# Substitutions in a minibinder against an SMI1 / KNR4 family protein

The target is an SMI1 / KNR4 family protein from Gammaproteobacteria.

Target sequence: MLDKTEISRSINRITSNEYYEGDFGDCVEDIDKILNDVDKSLWESIPKEYIEFLSQFGFGELDAAFYLDDGPIPYTTIFNREIDLYKGMYVFAGNSSDILYAFDSLNNWRVVTLGSEALEVTKVADSFEEFIVERLGYIEELAESRLDS

Starting binder sequence: MSEELREEFLAKGGSPIKAFRIERAARRAVENNDRDYLLRRVREIMDPELRELFDLEEFVDLVLEGQ

Predicted structure:
């Protein structure tokens, strides 16, 4: 369940910052279109707080350290091949260092990172809500540190 | 982007992840009729060394042709 007041506050602080250069804020209006690339058998299991976030807060780049895609993306769309270790992975975010954040649909849609040069899966959160609250807090801290320097 | 351009991009040190980000930016640029947005995004996504290996204006035009 999303803490919408805290999320809104964090986003406002990030995007109102003097050094902000992102494009975050367009919201997804047609949810069915973004789910088209996800197996229909999985649609009911997709984290509802993630869908809510895309429709209420939006997508795009908040910082070089974090961007959010406008929907879940099968990893094969990005890597253009089958990778057994990445079975069931749906990418939803990333950063400028080629780290991808993905949902693991075979393990309760927990959030992991996917490596590109060295194939590796690393768990970072049990849920989208846990992940996004931590990420926004981190980005907010980066933005505040730029103001203090 | 075309298969040819993607192969050149990867051969010169690009990554599948960066190629995907550029393709998503291109789709947004076409939807908004905003080539300057794509040029800006390509400059941000490519590493400095990679940017020097391409004519970015030509690269952007080729990416848009594949849309």
């Amino acid at each position: 369940m999303l803490d919408k007041t805290e999320i809104s506050r964090s986003i406002n602080r990030i995007t109102s910052n003097e050094y902000y250069e992102g494009d975050f804020g367009d919201c997804v209006e047609d949810i069915d279109k973004i789910l088209n690339d996800v197996d229909k058998s999985l649609w009911e299991s997709i984290p509802k707080e993630y869908i809510e976030f895309l429709s209420q807060f939006g997508f795009g780049e908040l910082d070089a350290a974090f961007y959010l895609d406008d929907g879940p993306i099968p990893y094969t769309t990005i890597f253009n091949r089958e990778i057994d270790l990445y079975k069931g992975m749906y990418v939803f975010a990333g950063n400028s260092s080629d780290i991808l954040y993905a949902f693991d649909s075979l393990n309760n849609w927990r959030v992991v990172t996917l490596g590109s040069e060295a194939l590796e899966v690393t768990k970072v959160a049990d849920s989208f809500e846990e992940f996004i609250v931590e990420r926004l807090g981190y980005i907010e801290e980066l933005a505040e540190s730029r103001l203090d320097s | 982007m075309s298969e040819e351009l993607r192969e050149e991009f990867l051969a010169k040190g690009g990554s599948p992840i960066k190629a995907f980000r550029i393709e998503r930016a291109a789709r947004r640029a076409v939807e908004n009729n905003d080539r300057d947005y794509l040029l800006r995004r390509v400059r941000e996504i490519m590493d400095p060394e990679l940017r020097e290996l391409f004519d970015l204006e030509e690269f952007v035009d080729l990416v848009l042709e594949g849309q």

All structures and effects on binding described here are computed, so they are plausible estimates rather than measurements.

## Lys18 to Gln

Lys18, in the binder's second helix, lies against target Asp98 and forms a salt bridge with it. The Gln mutant is predicted to bind far worse than the starting design, which remains the template, the best design so far and the basis for the next mutant. Gln only grazes Asp98, suggesting that the lost charge pair matters.

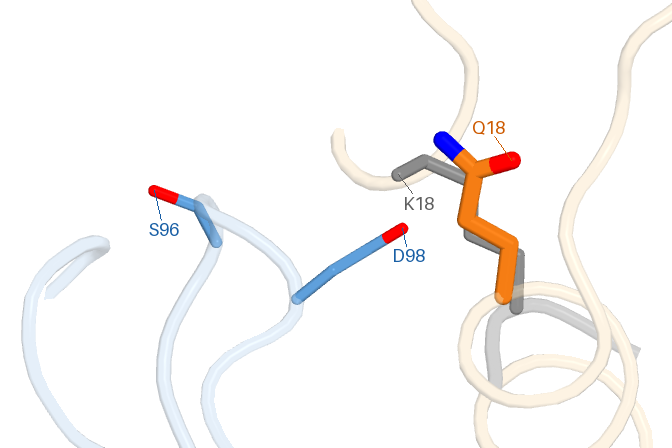
Lys18 to Gln near target Ser96 and Asp98, with the old side chain gray, the new one orange and target residues blue. Here and below, any dashes link polar atoms that lie close in one sampled model; the text goes by what most predictions agree on, which may be fewer bonds.

## Lys18 to Asn

A shorter amide now replaces the lysine paired with target Asp98. This substitution is predicted to weaken binding greatly. The mutant cannot be placed reliably on the target, perhaps again for want of the positive charge.

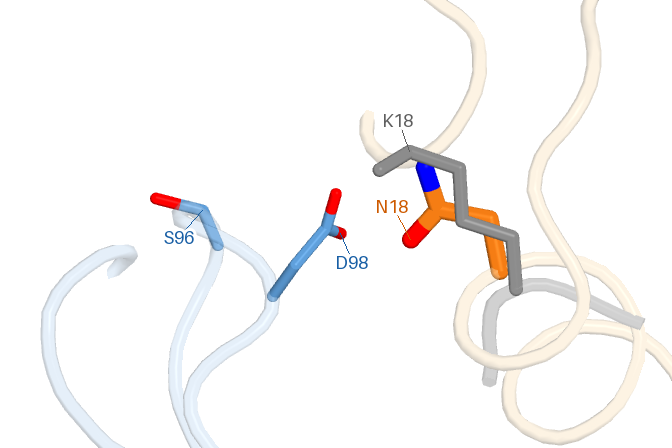
Lys18 to Asn, with target Ser96 and Asp98.

## Glu44 to Asp

Glu44, in the binder's third helix, sits close to the like charge of target Glu61. Predicted binding is essentially unchanged with Asp, and the template is kept. The shorter acid makes no lasting contact, so it may ease repulsion without adding any attraction.

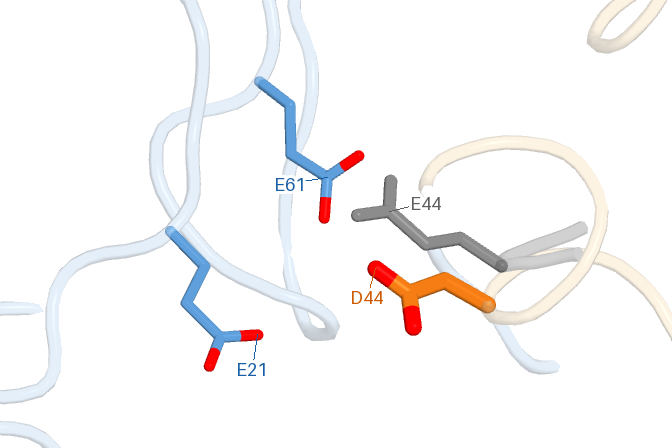
Glu44 to Asp, with target Glu21 and Glu61.

## Lys18 to His, Arg21 to Gln and Arg41 to Leu

Binder Lys18 and Arg41 form salt bridges with target Asp98 and Glu61, respectively, while binder Arg21 rests on target Tyr67. Replacing all three is predicted to destabilize the complex severely. No dependable arrangement emerges, plausibly because so much positive charge is withdrawn from an acidic site.

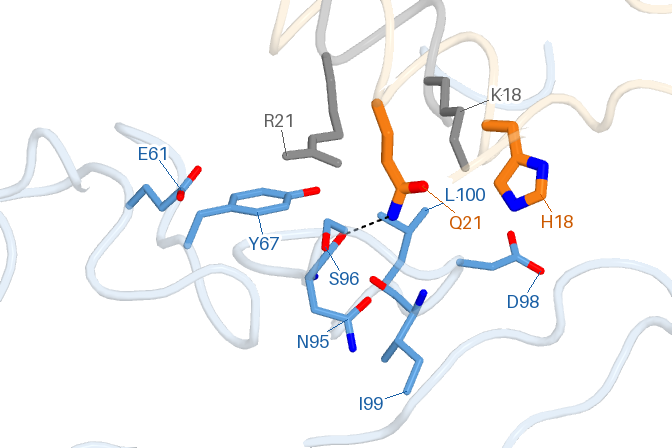
Arg21 to Gln and Lys18 to His, with target residues including Glu61, Tyr67 and Asp98.

## Arg28 to Met

Arg28, in the binder's second helix, pairs with target Asp23 and Asp26. The Met mutant is predicted to bind worse. Met merely brushes target Phe59, and binder Lys18 loses its packing against target Asp98. A neutral side chain apparently cannot make up for the salt bridges.

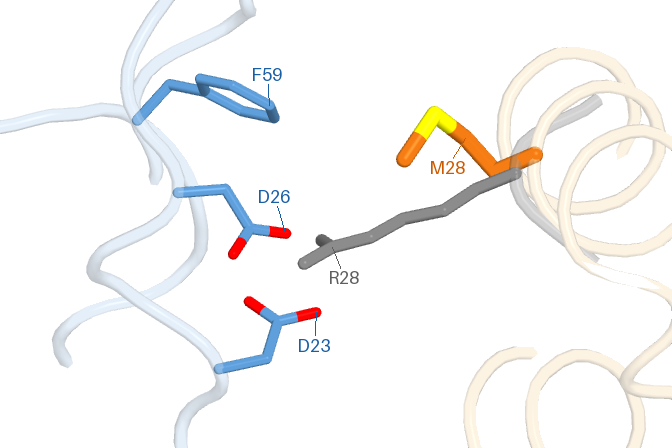
Arg28 to Met, with target Asp23, Asp26 and Phe59.

## Ile17 to Arg, Lys18 to Gln and Arg24 to Ala

In the binder's second helix, Ile17 nestles against target Asp98, Leu100 and Ser116, while Lys18 and Arg24 pair with target Asp98 and Asp70. Together the substitutions are predicted to weaken binding sharply. The binder's placement becomes uncertain. Gln18 is damaging by itself, so the other two cannot be judged.

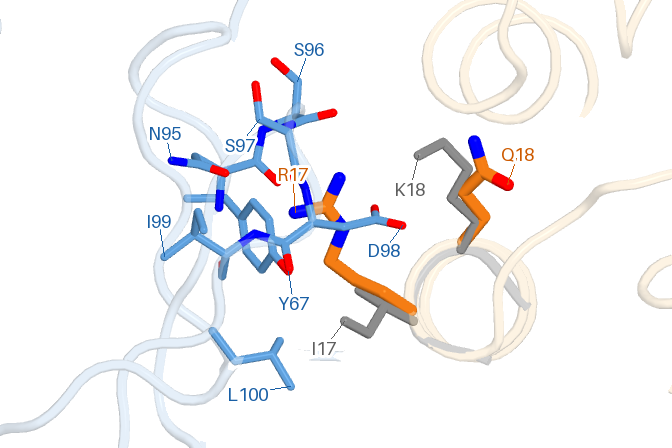
Ile17 to Arg and Lys18 to Gln, overlaid on the template's pose, near target Tyr67, Asp98 and Leu100.

## Tyr37 to Glu

Tyr37, in the binder's third helix, hydrogen-bonds to target Asp23. Glu here is predicted to destabilize the complex. It finds no steady partner, although binder Pro16 gains contact with target Phe79. The likely cost is trading a hydrogen bond donor for a negative charge near an aspartate.

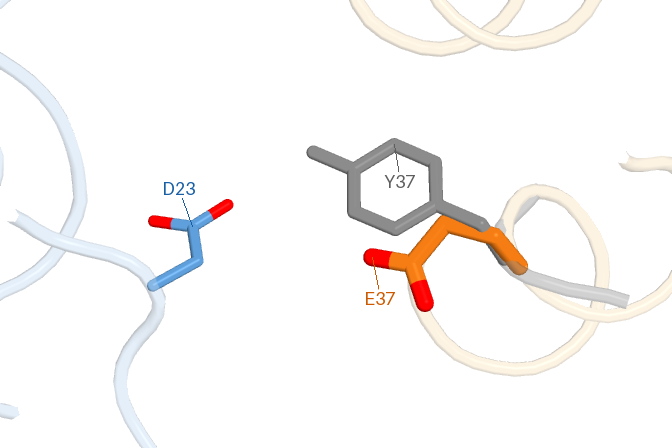
Tyr37 to Glu, with target Asp23.

## Ile17 to Glu, Arg21 to Lys and Arg24 to Lys

Binder Ile17 touches target Asp98, Leu100 and Ser116, and the two arginines meet target Tyr67 and Asp70. This mutant is predicted to bind much worse. It has no well-defined bound position. An acid beside Asp98 is a reasonable suspect, but the lysines may also contribute.

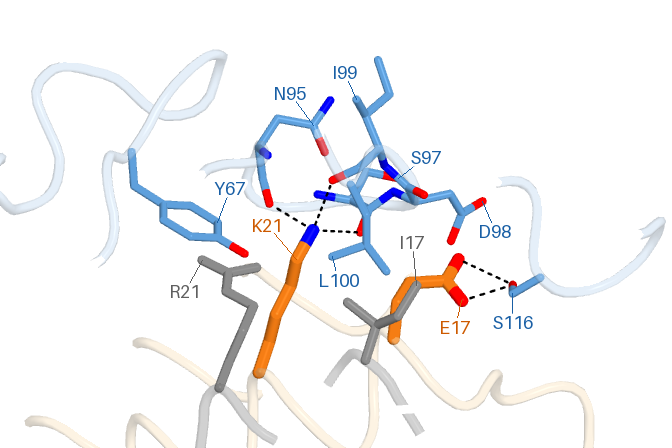
Ile17 to Glu and Arg21 to Lys, with target residues including Tyr67, Asp98 and Leu100.

## Lys18 to Thr

A small hydroxyl side chain replaces the lysine that bridges to target Asp98. The change is predicted to weaken binding greatly. Thr hydrogen-bonds to Asp98, binder Arg6 bonds to the backbone of target Ile78, and binder Pro16 and Ile17 reach target Phe79. These gains seem a poor exchange for the salt bridge.

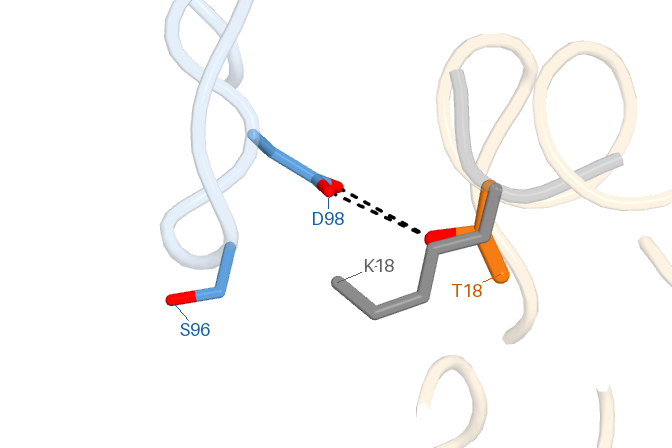
Lys18 to Thr, with target Ser96 and Asp98.

## Ile17 to Arg, Phe20 to Ala and Glu44 to Lys

Binder Ile17 lies against target Asp98, Leu100 and Ser116, binder Phe20 covers target Ile73, Thr77 and Ile78, and binder Glu44 faces target Glu61. The combination is predicted to destabilize the complex severely. No trustworthy geometry results. Lost hydrophobic packing probably outweighs any benefit of the charge reversal.

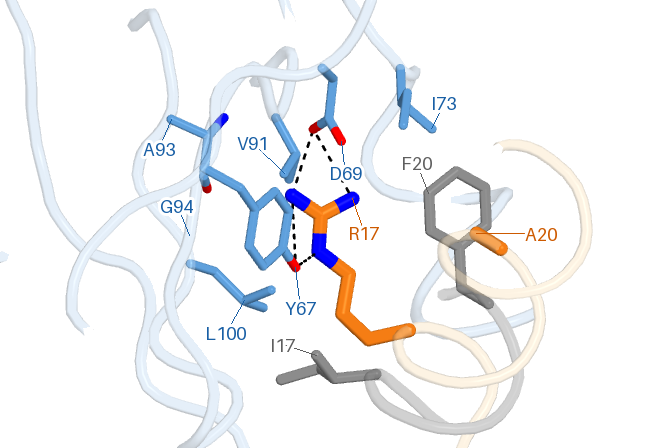
Ile17 to Arg and Phe20 to Ala, with target residues including Tyr67, Ile73 and Leu100.

## Ile17 to Leu

An isomer replaces the isoleucine that contacts target Asp98, Leu100 and Ser116. The mutant is predicted to bind far worse. Its position is too uncertain for contacts to explain why, but shape may matter: Ile branches at the beta carbon, and Leu one carbon farther out.

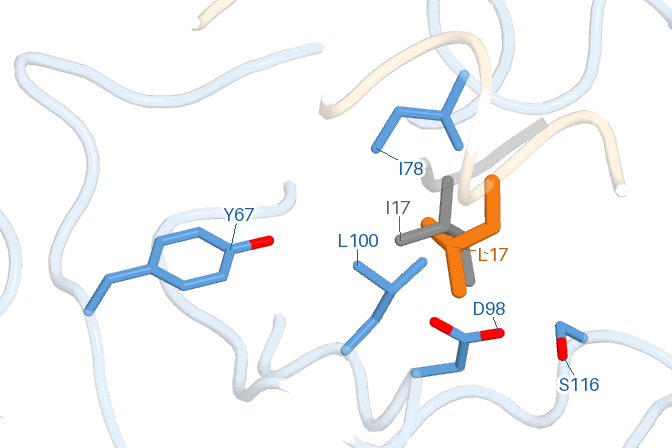
Ile17 to Leu, with target residues including Asp98, Leu100 and Ser116.

## Ile17 to Val, Arg21 to Trp and Glu44 to Arg

In the template, still the starting design, Ile17 meets target Asp98, Leu100 and Ser116, Arg21 rests on target Tyr67, and Glu44 lies near target Glu61. The substitutions are predicted to strengthen binding, and this mutant becomes the template.

Val17 keeps the contacts with Asp98 and Leu100. Trp21 spreads across target Tyr67, Asp69, Ile73, Val91, Ala93 and Leu100, and Arg44 forms salt bridges with target Glu21 and Glu61. The binder shifts, so that its Lys18 hydrogen-bonds to the backbone of target Ser96 and its Arg28 leaves target Asp23 and Asp26. Covering a largely nonpolar patch and turning repulsion into attraction could both help, though neither effect is isolated.

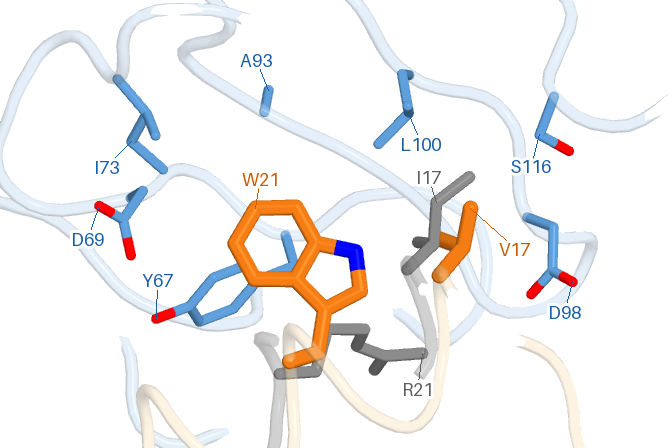
Arg21 to Trp and Ile17 to Val, with target residues including Tyr67, Ile73, Ala93 and Leu100.

## Lys18 to Gln, Phe20 to Ala and Trp21 to Arg

In the new template, Lys18 holds target Ser96 and Asp98, Phe20 covers target Ile73, Thr77 and Ile78, and Trp21 spans the patch beside target Tyr67. Replacing them is predicted to weaken binding drastically. The binder moves, with Gln18 scarcely reaching Asp98, Ala20 touching only Ile78 and Arg21 only Tyr67. Lost aromatic packing probably compounds the loss of the lysine's salt bridge.

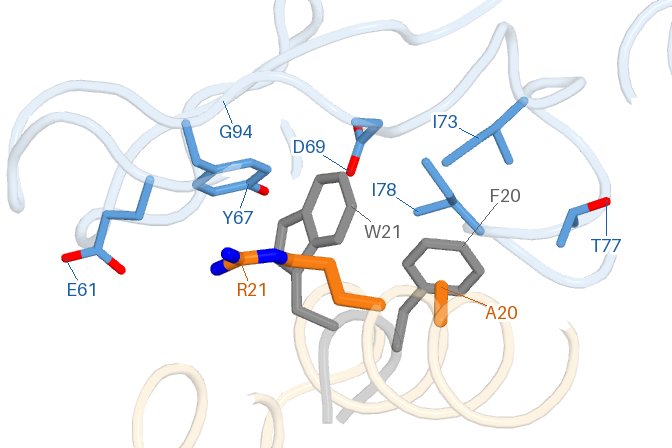
Trp21 to Arg and Phe20 to Ala, with target residues including Tyr67, Ile73, Thr77 and Ile78.

## Arg40 to Phe

Arg40, in the binder's third helix, has no consistent contact with the target. Phe is predicted to stabilize the complex and is carried forward in the template. Its ring lies on target Gly22 and Asp23, while binder Arg41 loses its salt bridge to target Glu61. Glycine leaves the backbone accessible, which may give a flat ring a good surface to cover.

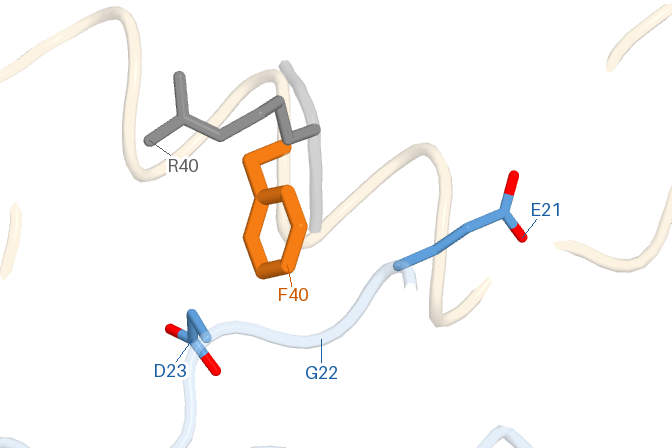
Arg40 to Phe, with target Glu21, Gly22 and Asp23.

## Arg41 to Ile

The neighbouring binder residue, Arg41, now leans on target Tyr67. With Ile in its place, the mutant is predicted to bind far worse. Ile makes no sustained contact, suggesting that the position needs arginine's reach, its charge or both.

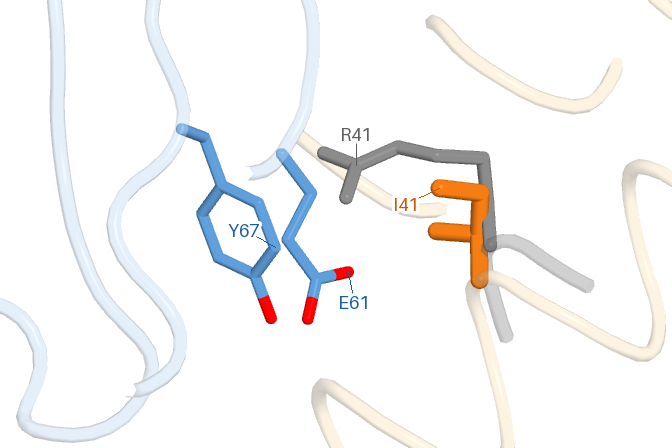
Arg41 to Ile, with target Glu61 and Tyr67.

## Val17 to His

Binder Val17 fits against target Asp98 and Leu100. His is predicted to destabilize the complex greatly. No convincing bound arrangement is found, consistent with a site that prefers a compact, beta-branched hydrophobe to a polar ring.

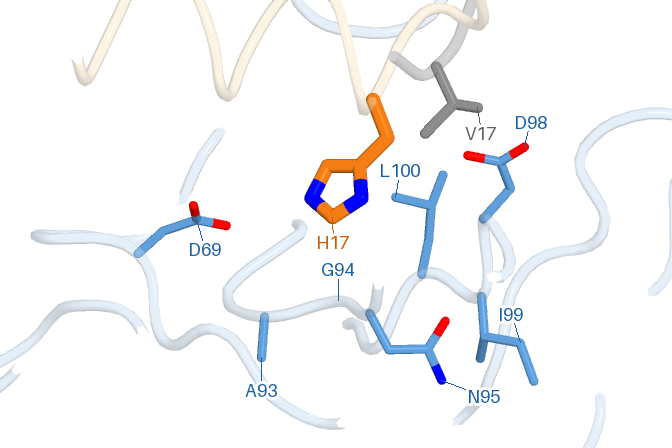
Val17 to His, with target residues including Gly94, Asp98 and Leu100.

## Ser15 to Lys, Lys18 to Arg and Trp21 to Gln

Ser15, in a binder loop, hydrogen-bonds to target Asp98. Binder Lys18 engages the same acid, and binder Trp21 covers the patch beside target Tyr67. The triple substitution is predicted to weaken binding severely. The binder's location is unresolved. Removing the indole ring may be costly, and Arg18 cannot be assessed separately.

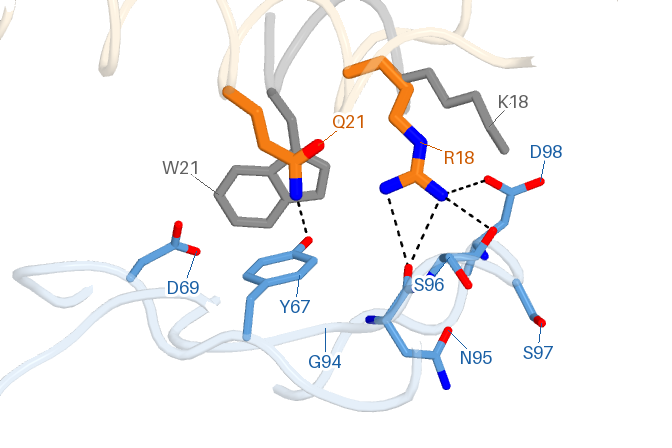
Trp21 to Gln and Lys18 to Arg, with target residues including Tyr67, Ser96 and Asp98.

## Arg41 to Met

A long, neutral side chain replaces the arginine resting on target Tyr67. This mutant is predicted to bind much worse, so Arg stays. Met still touches Tyr67, but binder Phe40 loses target Gly22 and Asp23, and binder Trp21 exchanges target Val91 for Gly94. Since Ile and Met both remove the charge, attraction to the acidic surface may matter even without a direct salt bridge.

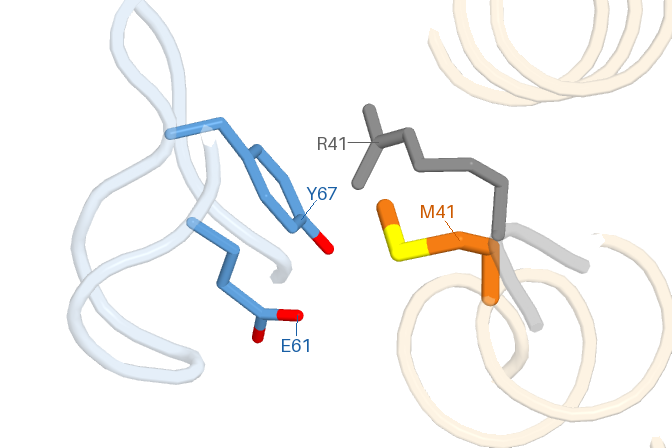
Arg41 to Met, with target Glu61 and Tyr67.

## Ile17 to Val, Arg21 to Trp, Arg40 to Phe and Glu44 to Arg together

The best design overall carries these four substitutions. It is predicted to bind far better than the starting design, and its interface is modelled with confidence.

Final binder sequence: MSEELREEFLAKGGSPVKAFWIERAARRAVENNDRDYLLFRVRRIMDPELRELFDLEEFVDLVLEGQ

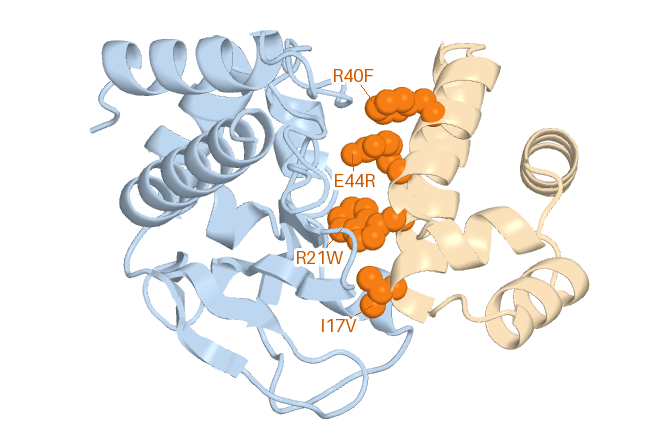
The final complex, with the target pale blue, the binder pale orange and side chains that differ from the start as orange spheres.

The predictions favor a binder with a hydrophobic center surrounded by positive charge. The second helix supplies the center: a beta-branched Val or Ile at position 17 against target Leu100, Phe20 over target Ile73 and Ile78, and a broad aromatic, Trp21, across target Tyr67, Val91 and Ala93. Evidence for positions 20 and 21 comes only from combined substitutions. On the third helix, Phe40 adds a ring over target Gly22 and Asp23.

Around this center, the favored binder keeps Lys18 and Ser15 on target Asp98, Arg24 and Arg28 on target Asp69 and Asp70, Arg41 against target Tyr67, and Arg44 on target Glu21 and Glu61. Its acidic Glu31 has a positive partner in target Lys33. The predictions argue against neutral replacements at binder positions 18, 28 and 41, Leu or His at 17, and Glu in place of Tyr37.